Mutating a nanobody against a glycine cleavage system repressor

The starting design is a nanobody (VHH) that lies across the beta strands of its target, the glycine cleavage system transcriptional repressor from Ferrimonas.

Target sequence: MNDLFVMSVEGPDRTGLLRKLAETTHAHGGKWLASKLSNLEGRFVALIKVEVPSENTSQLKELLVQNSEVTVTFYPCQPSTERRINAAFNIDANDRPGLVNDITQLLANHDINIEELDSHRLGLSDGQNLFTATLSVTMPPELDPAFIARELEGLHEQMAVNVIPTL

Starting nanobody: QVQLQESGGGLVQAGGSLRLSCAASGTDYIISYMGWYRQAPGKEREFVAAISSLGLPFYADSVKGRFTISRDNAKNTVYLQMNSLKPEDTAVYYCAVILWIGGRPVSDQYWGQGTQVTVSS

Predicted structure:
């Protein structure tokens, strides 16, 4: 019998930190079934779904939290049976106050969940800023990503949104 | 190494038009911006126009309504259509690009050698 859990990992962005956690997991018969990791400004965060033999779960968790280089927290798995589709967008805009808030509110009004957002501001030397982002979402299956892209473009006169083809 | 080749500069009378081109080569990276800056004698280089990879244009106030920027992503080429030219538009025009590397834009711009635009009164 196997147990499932999610662990949250946070720490400095250093080579080899995840390898130690993966080795400890493997040594206890565990597997990393899914993982999401981001690096930003010298920090990393990860969410990792772990499967491990039930007899090893407590020992594994004790060793994982003893790693002094990272912070580890454990959560139960909460699988979803809701049917949703994946979509992704590239967004360029002339940056303005409240733009990100308007994007997130539009998505929430359509019951669209943000799965990943990578955003950056690129300065022009005259004080203008390009807001640029890649946005990955899950959304109700009846919604058309092209419709959502047009709705997003309507948030600003200087905004362009393309649907990224899924492969 | 990205390489930028400008063309289209020259001498024109006030009220006339010119079209500048700049082709980028030597890179497989995505070009996040392509644009134009200019430098008149004795002045600092100033922003003119830029266009994002999605085709979103940006203009300095001094050129709005007179200049139009466009790009052809298949050719990695940016164009600047300059209409209603004035003597104060006289400058060396530099092509500039910013690349995406490692999932983020590189902070440094890459520059061409420039093309002279001279507008006579």
């Amino acid at each position: 019998m196997n147990d499932l859990f999610v662990m949250s990992v946070e720490g400095p962005d250093r080579t080899g930190l995840l390898r130690k956690l993966a080795e400890t997991t493997h040594a206890h018969g565990g597997k990393w079934l899914a993982s999401k990791l981001s690096n930003l400004e010298g920090r990393f965060v990860a969410l990792i779904k772990v499967e491990v033999p039930s007899e090893n779960t407590s020992q594994l968790k004790e060793l994982l939290v003893q790693n002094s280089e990272v912070t580890v927290t454990f959560y139960p798995c909460q699988p979803s049976t809701e049917r949703r589709i994946n979509a992704a967008f590239n967004i360029d805009a002339n940056d303005r106050p409240g733009l990100v808030n308007d994007i997130t509110q539009l998505l929430a009004n359509h019951d669209i969940n943000i799965e990943e957002l990578d955003s950056h501001r690129l300065g022009l030397s005259d004080g203008q800023n390009l807001f640029t982002a890649t946005l990955s979402v899950t959304m109700p299956p009846e919604l058309d990503p092209a419709f959502i892209a047009r709705e997003l473009e309507g948030l600003h006169e200087q905004m362009a949104v393309n649907v990224i083809p899924t492969l | 190494q990205v390489q930028l080749q400008e063309s289209g500069g020259g001498l024109v009378q006030a009220g006339g038009s010119l079209r500048l081109s700049c082709a980028a080569s030597g890179t497989d990276y995505i070009i996040s911006y392509m644009g134009w800056y200019r430098q008149a004698p004795g002045k600092e280089r100033e922003f003119v126009a830029a266009i994002s990879s999605l085709g979103l244009p940006f203009y300095a106030d001094s050129v709005k309504g007179r200049f139009t920027i466009s790009r052809d992503n298949a050719k990695n080429t940016v164009y600047l259509q300059m209409n209603s030219l004035k003597p104060e538009d006289t400058a060396v025009y530099y092509c500039a690009v910013i690349l995406w590397i490692g999932g983020r834009p590189v902070s440094d711009q890459y520059w061409g050698q420039g093309t002279q635009v001279t507008v006579s009164s």

Numbering runs sequentially along each chain and follows no antibody scheme. All structures and binding effects here are model predictions, so experiments might show something different.

The nanobody's CDR2 loop supplies much of the interface. Its Ser52, Leu54 and Leu56 gather around target Asp92, its Phe58 rests on target Asn94, Leu124 and Leu130, and its Tyr59 makes a backbone hydrogen bond to target Gln128. Tyr33 in CDR1 and Phe47 in the framework also meet target leucines, while Trp100 and Pro105 in CDR3 lie against target His120. Each candidate is made from the current lead, which at first is this starting design.

1. L54N/F58Y changes two CDR2 residues. Leu54 lies against target Asn90, Ile91, Asp92, Ala160 and Asn162 and makes a backbone hydrogen bond to Asp92, while Phe58 covers target Asn94, Leu124 and Leu130. Predicted affinity is lower than for the current lead. The model cannot place this candidate reliably, so its contacts are unknown. Both mutations add polar groups that may be costly to bury, but their effects cannot be separated.

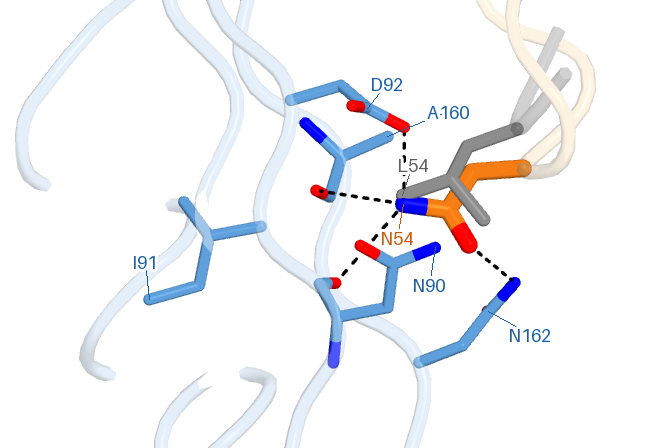
L54N beside target Asn90, Ile91, Asp92, Ala160 and Asn162, with the old side chain in gray, the new one in orange and target residues in blue. Each close-up shows one of several predicted models, with close polar atoms joined by dashes; the discussion ignores those that don't recur across predictions.

2. F58N/W100E replaces two aromatic residues: Phe58, which meets target Asn94, Leu124 and Leu130, and Trp100 in CDR3, which meets target His120 and Thr132. The candidate comes out far behind in the prediction, and no dependable binding geometry emerges. Exchanging two broad rings for smaller polar side chains, one of them charged, probably gives up much buried surface.

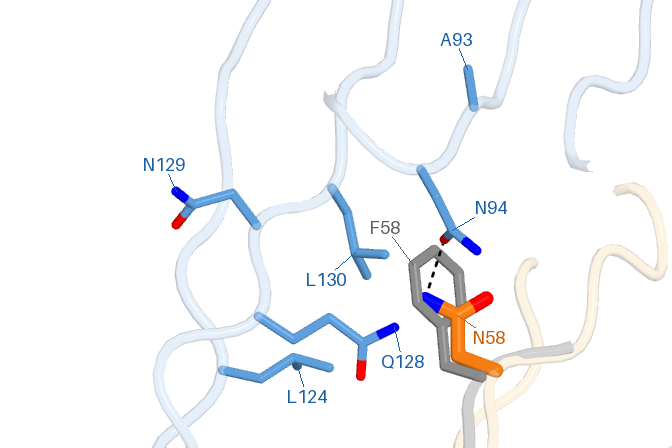
F58N among target residues including Asn94, Leu124 and Leu130.

3. L54I/F58M puts other hydrophobic residues in place of Leu54, beside target Ile91 and Ala160, and Phe58, beside target Leu124 and Leu130. By the model, this candidate is much less likely to bind. Its position on the target is uncertain. Isoleucine branches closer to the backbone than leucine, and methionine is flexible where phenylalanine is flat and rigid, so shape may matter at one or both sites.

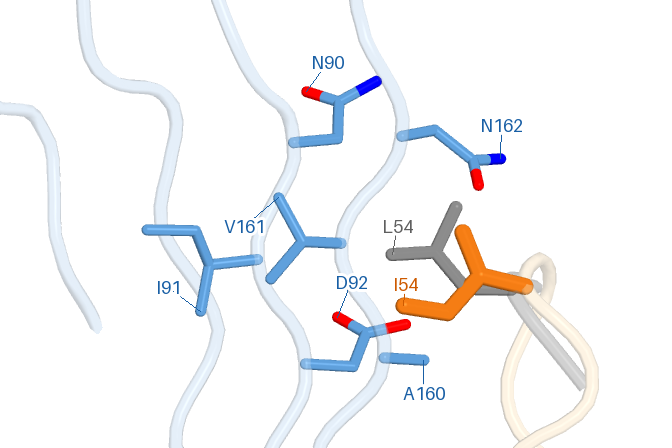
L54I, laid onto the current lead's pose, near target Asn90, Ile91, Asp92 and Ala160.

4. L54K alters only Leu54, which spans the target strands carrying Ile91 and Ala160. The mutation is computed to be strongly unfavorable. There is no trustworthy complex to inspect, but a plausible reason is that lysine brings a charge, which prefers water, into a site where a compact nonpolar side chain fits.

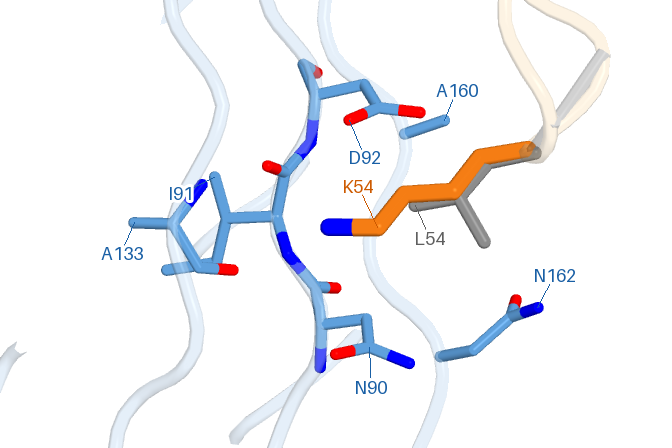
L54K, superimposed on the current lead's pose, with target Ile91, Asp92, Ala160 and Asn162 nearby.

5. S53A removes the hydroxyl from Ser53, a CDR2 residue that only grazes target Asp92. Predicted affinity is much lower, and the model settles on no clear placement. So slight a contact does not explain so large an effect.

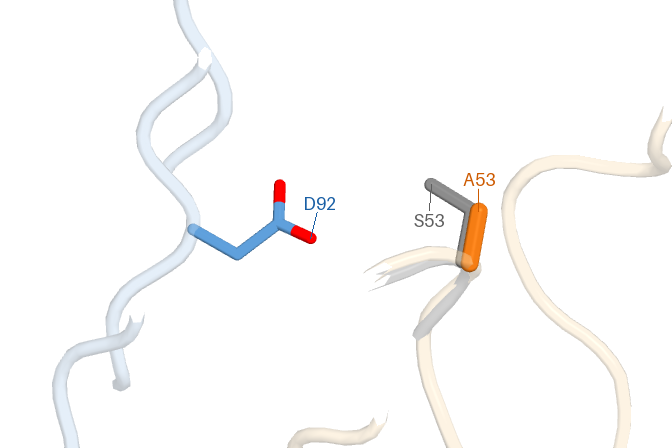
S53A next to target Asp92.

6. F58L exchanges the ring of Phe58, which rests on target Asn94, Leu124 and Leu130, for a branched aliphatic side chain. This candidate comes out behind in the prediction. Leu58 still meets target Asn94 and Leu130 but no longer reaches Leu124. The larger ring is probably useful because it bridges both target leucines.

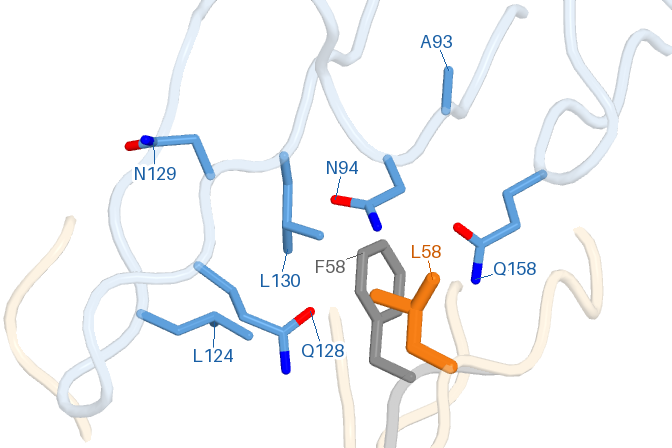
F58L with target Asn94, Leu124, Leu130 and their neighbors.

7. S53P/L54Y changes adjacent CDR2 residues: Ser53, at the edge of target Asp92, and Leu54, seated against target Asn90 through Asp92, Ala160 and Asn162. The pair is computed to be highly unfavorable, with no reliable arrangement of the two proteins. Proline may distort the loop, tyrosine may be too bulky for the leucine's site, or both may contribute.

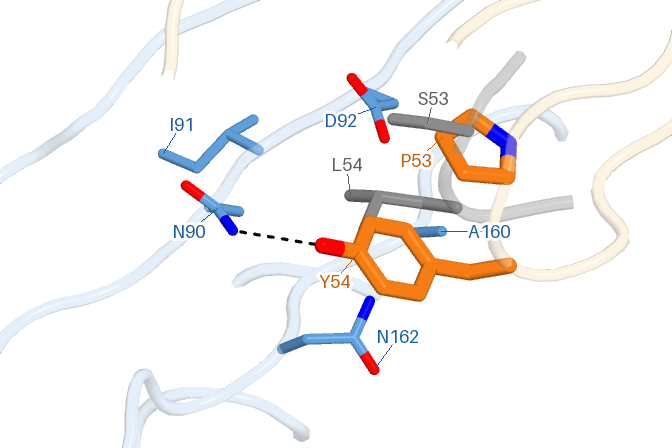
S53P/L54Y facing target Asn90, Ile91, Asp92, Ala160 and Asn162.

8. L56R replaces Leu56 in CDR2, which lies between target Asp92 and Ala93 on one strand and target Gln158 and Met159 nearby. The model makes this candidate far less likely to bind and leaves its contacts unresolved. Although arginine could in principle pair with an aspartate, its long, charged side chain probably fits this space poorly.

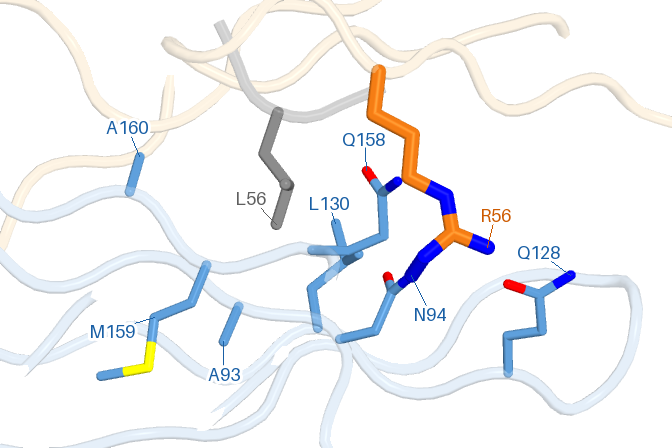
L56R near target Ala93, Asn94, Gln158 and Met159.

9. L54E introduces an acid at Leu54, whose target neighbors include Ile91, Asp92 and Ala160. Predicted affinity is far lower, and the candidate cannot be placed with confidence. Repulsion from target Asp92 may contribute. Since lysine also fares badly here, however, the simpler inference is that the site prefers a nonpolar side chain to a charge of either sign.

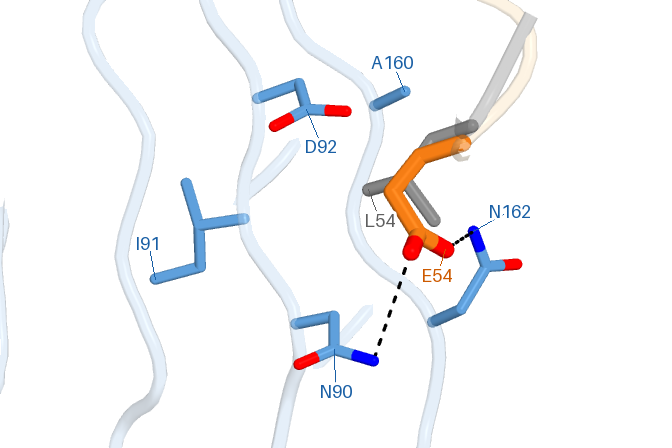
L54E alongside target Asn90, Ile91, Asp92, Ala160 and Asn162.

10. S53T adds a methyl group to Ser53, which has only marginal contact with target Asp92. The candidate comes out about level in the prediction, so the starting design remains the current lead. Thr53 brushes the same aspartate, and elsewhere nanobody Tyr33 loses contact with target Leu130. Threonine seems to be accommodated without adding anything useful.

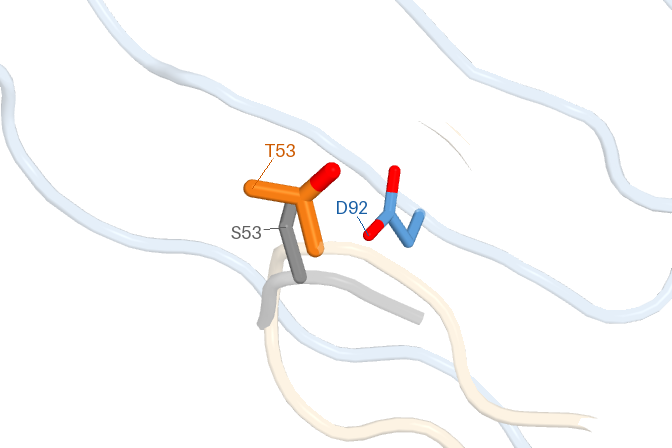
S53T beside target Asp92.

11. I98A/Q109F changes two CDR3 residues, Ile98 and Gln109, neither of which touches the target consistently. Predicted affinity is higher, and this candidate becomes the current lead. Phe109 now rests on target Leu122, which Ala98 just reaches. Elsewhere in the nanobody, Tyr37 gains a hydrogen bond to the backbone of target Leu124, Phe47 meets target Ser125 and Arg104 meets target His120, while Tyr33 loses target Leu130. The new ring may bury more of the target leucine, and the smaller alanine may let the framework settle closer. Neither mutation is tested alone, so the credit belongs to the pair.

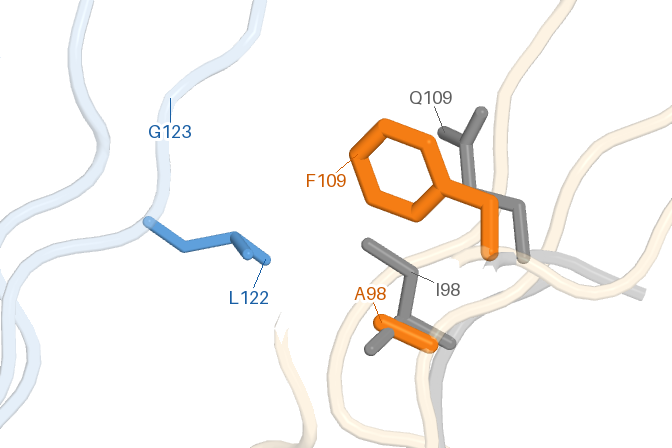
I98A/Q109F with target Leu122 and Gly123.

12. P105L, made in the lead that now carries I98A/Q109F, replaces a CDR3 proline lying against target His120. Predicted affinity is essentially unchanged, and the mutation is not kept. Leu105 meets target Leu122 instead, while target His120 also loses a backbone hydrogen bond from nanobody Gly103 and its contact with nanobody Arg104. The gain and the losses may roughly cancel.

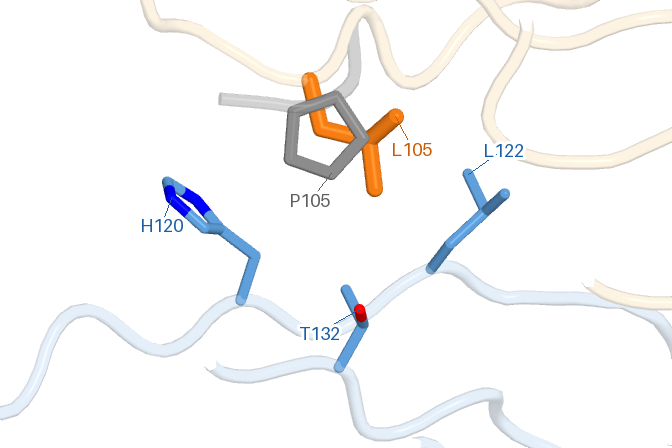
P105L near target His120, Leu122 and Thr132.

13. S53A is now made in the I98A/Q109F background, where Ser53 still only skims target Asp92. The mutation is computed to be about neutral, and the current lead keeps its serine. Ala53 makes the same faint contact, although nanobody Leu56 loses target Met159, Trp100 loses target Thr132 and Gly103 loses its hydrogen bond to target His120. The contrast with candidate 5 shows that a mutation's predicted effect can depend on its background. Perhaps the broader interface now tolerates a small disturbance in CDR2.

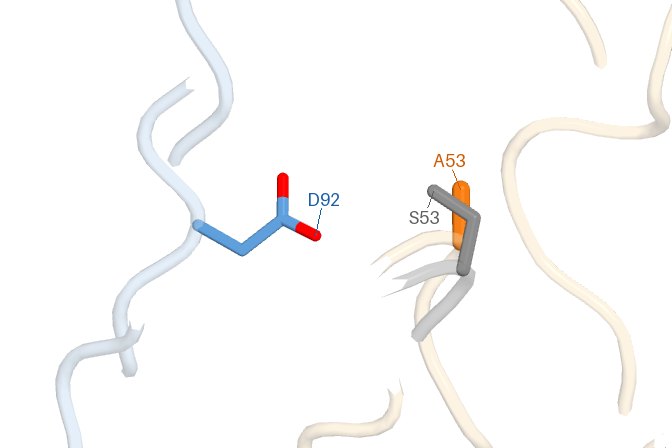
S53A shown with target Asp92.

14. Y33L replaces Tyr33 in CDR1, which in the current lead lies on target Leu122 and Leu124. The candidate comes out ahead in the prediction and becomes the current lead, carrying Y33L/I98A/Q109F. Leu33 touches the same two leucines, while nanobody Pro57 loses a backbone hydrogen bond to target Gln158. The contacts alone do not explain the gain, though a smaller, wholly nonpolar side chain may fit this leucine patch more comfortably.

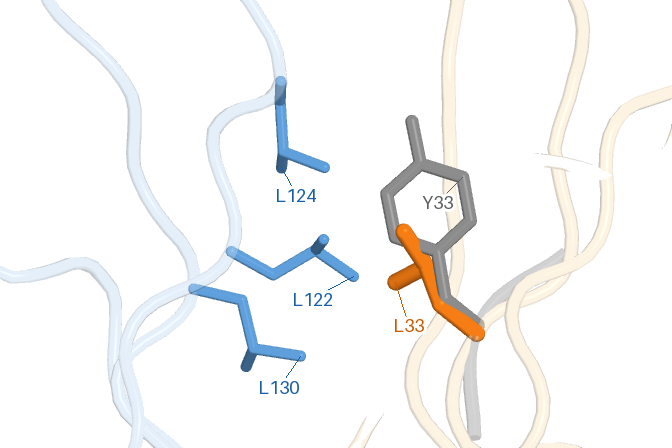
Y33L against target Leu122, Leu124 and Leu130.

15. L33S/P57G changes Leu33, on target Leu122 and Leu124, together with Pro57 in CDR2, which lightly touches target Gln158. By the model, the candidate is much less likely to bind than the current lead, and its orientation is poorly defined. Serine probably leaves the target leucines uncovered, and glycine may loosen a loop that proline restrains. Either could account for the loss.

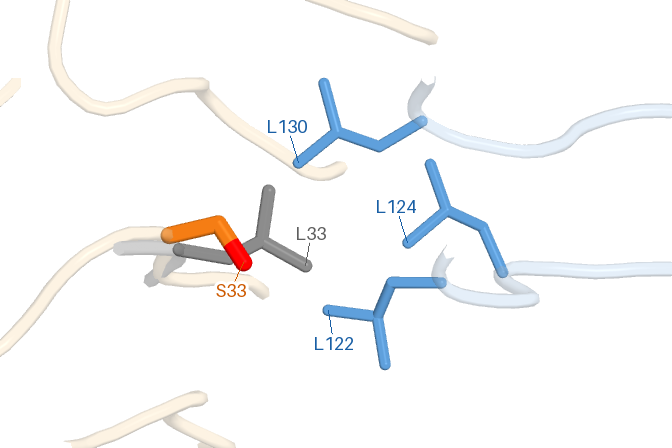
L33S, laid onto the current lead's pose, beside target Leu122, Leu124 and Leu130.

16. L56I/F109V alters Leu56, which contacts target Asp92, Ala93, Gln158 and Met159, and Phe109, which contacts target Leu122. The combination is computed to be strongly unfavorable and yields no convincing complex. Valine may be too short to reach the target leucine, and isoleucine's branching may suit CDR2 poorly. As in candidate 3, keeping both side chains hydrophobic does not appear to be enough.

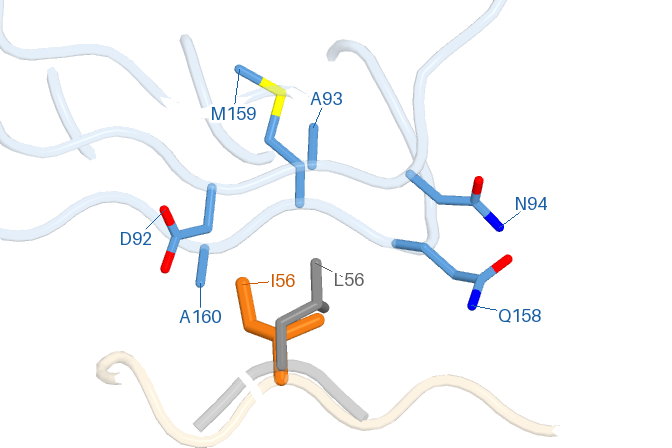
L56I, superimposed on the current lead's pose, near target Asp92, Ala93, Gln158 and Met159.

17. P57K/P105L replaces two prolines: Pro57, at the fringe of target Gln158, and Pro105, which in this lead lies on target His120 and Thr132. The candidate comes out roughly even in the prediction, and neither mutation is carried forward. Lys57 makes a backbone hydrogen bond to target Gln158, and Leu105 meets target His120 and Leu122. Meanwhile, nanobody Leu56 loses target Met159 and Arg104 loses target His120, which suggests an exchange of contacts with little net benefit.

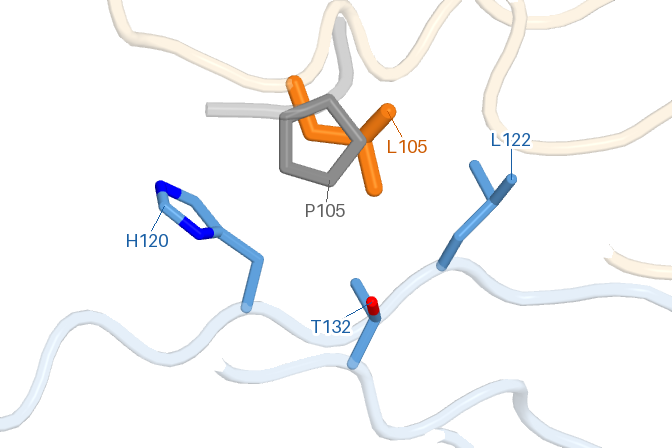
P105L with target His120, Leu122 and Thr132.

The best design overall is candidate 14, with Y33L/I98A/Q109F. Its predicted affinity is much higher than that of the starting design, although the model has only moderate confidence in its interface.

Final nanobody: QVQLQESGGGLVQAGGSLRLSCAASGTDYIISLMGWYRQAPGKEREFVAAISSLGLPFYADSVKGRFTISRDNAKNTVYLQMNSLKPEDTAVYYCAVALWIGGRPVSDFYWGQGTQVTVSS

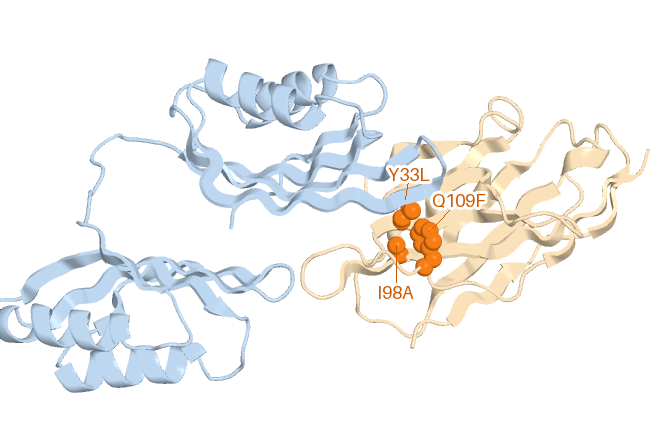
The whole final complex, with the target in pale blue, the nanobody in pale orange and the side chains that differ from the start as orange spheres.

For this target, the predictions favor a binder that covers the exposed strands with well-fitted nonpolar side chains. Around target Asp92 and Ala160, they favor keeping nanobody Leu54 and Leu56, accompanied by hydrogen bonds to the aspartate from Ser52 and the Leu54 backbone. On the patch formed by target Leu122, Leu124 and Leu130, they favor phenylalanine at nanobody position 58, leucine at 33, and a small Ala98 paired with an aromatic Phe109, with framework Tyr37 and Phe47 alongside. Nanobody Trp100 and CDR3 residues 103 to 105 cover the region of target His120 and Thr132, where either proline or leucine serves at position 105.

The predictions disfavor a charge of either sign at nanobody position 54, arginine at 56 and the smaller leucine at 58. Paired mutations also argue, less directly, against placing small polar or charged residues at 33 and 100, or beta-branched ones at 54, 56 and 109. Position 53 offers no predicted gain from the residues tried, and its tolerance of alanine depends on the rest of the design.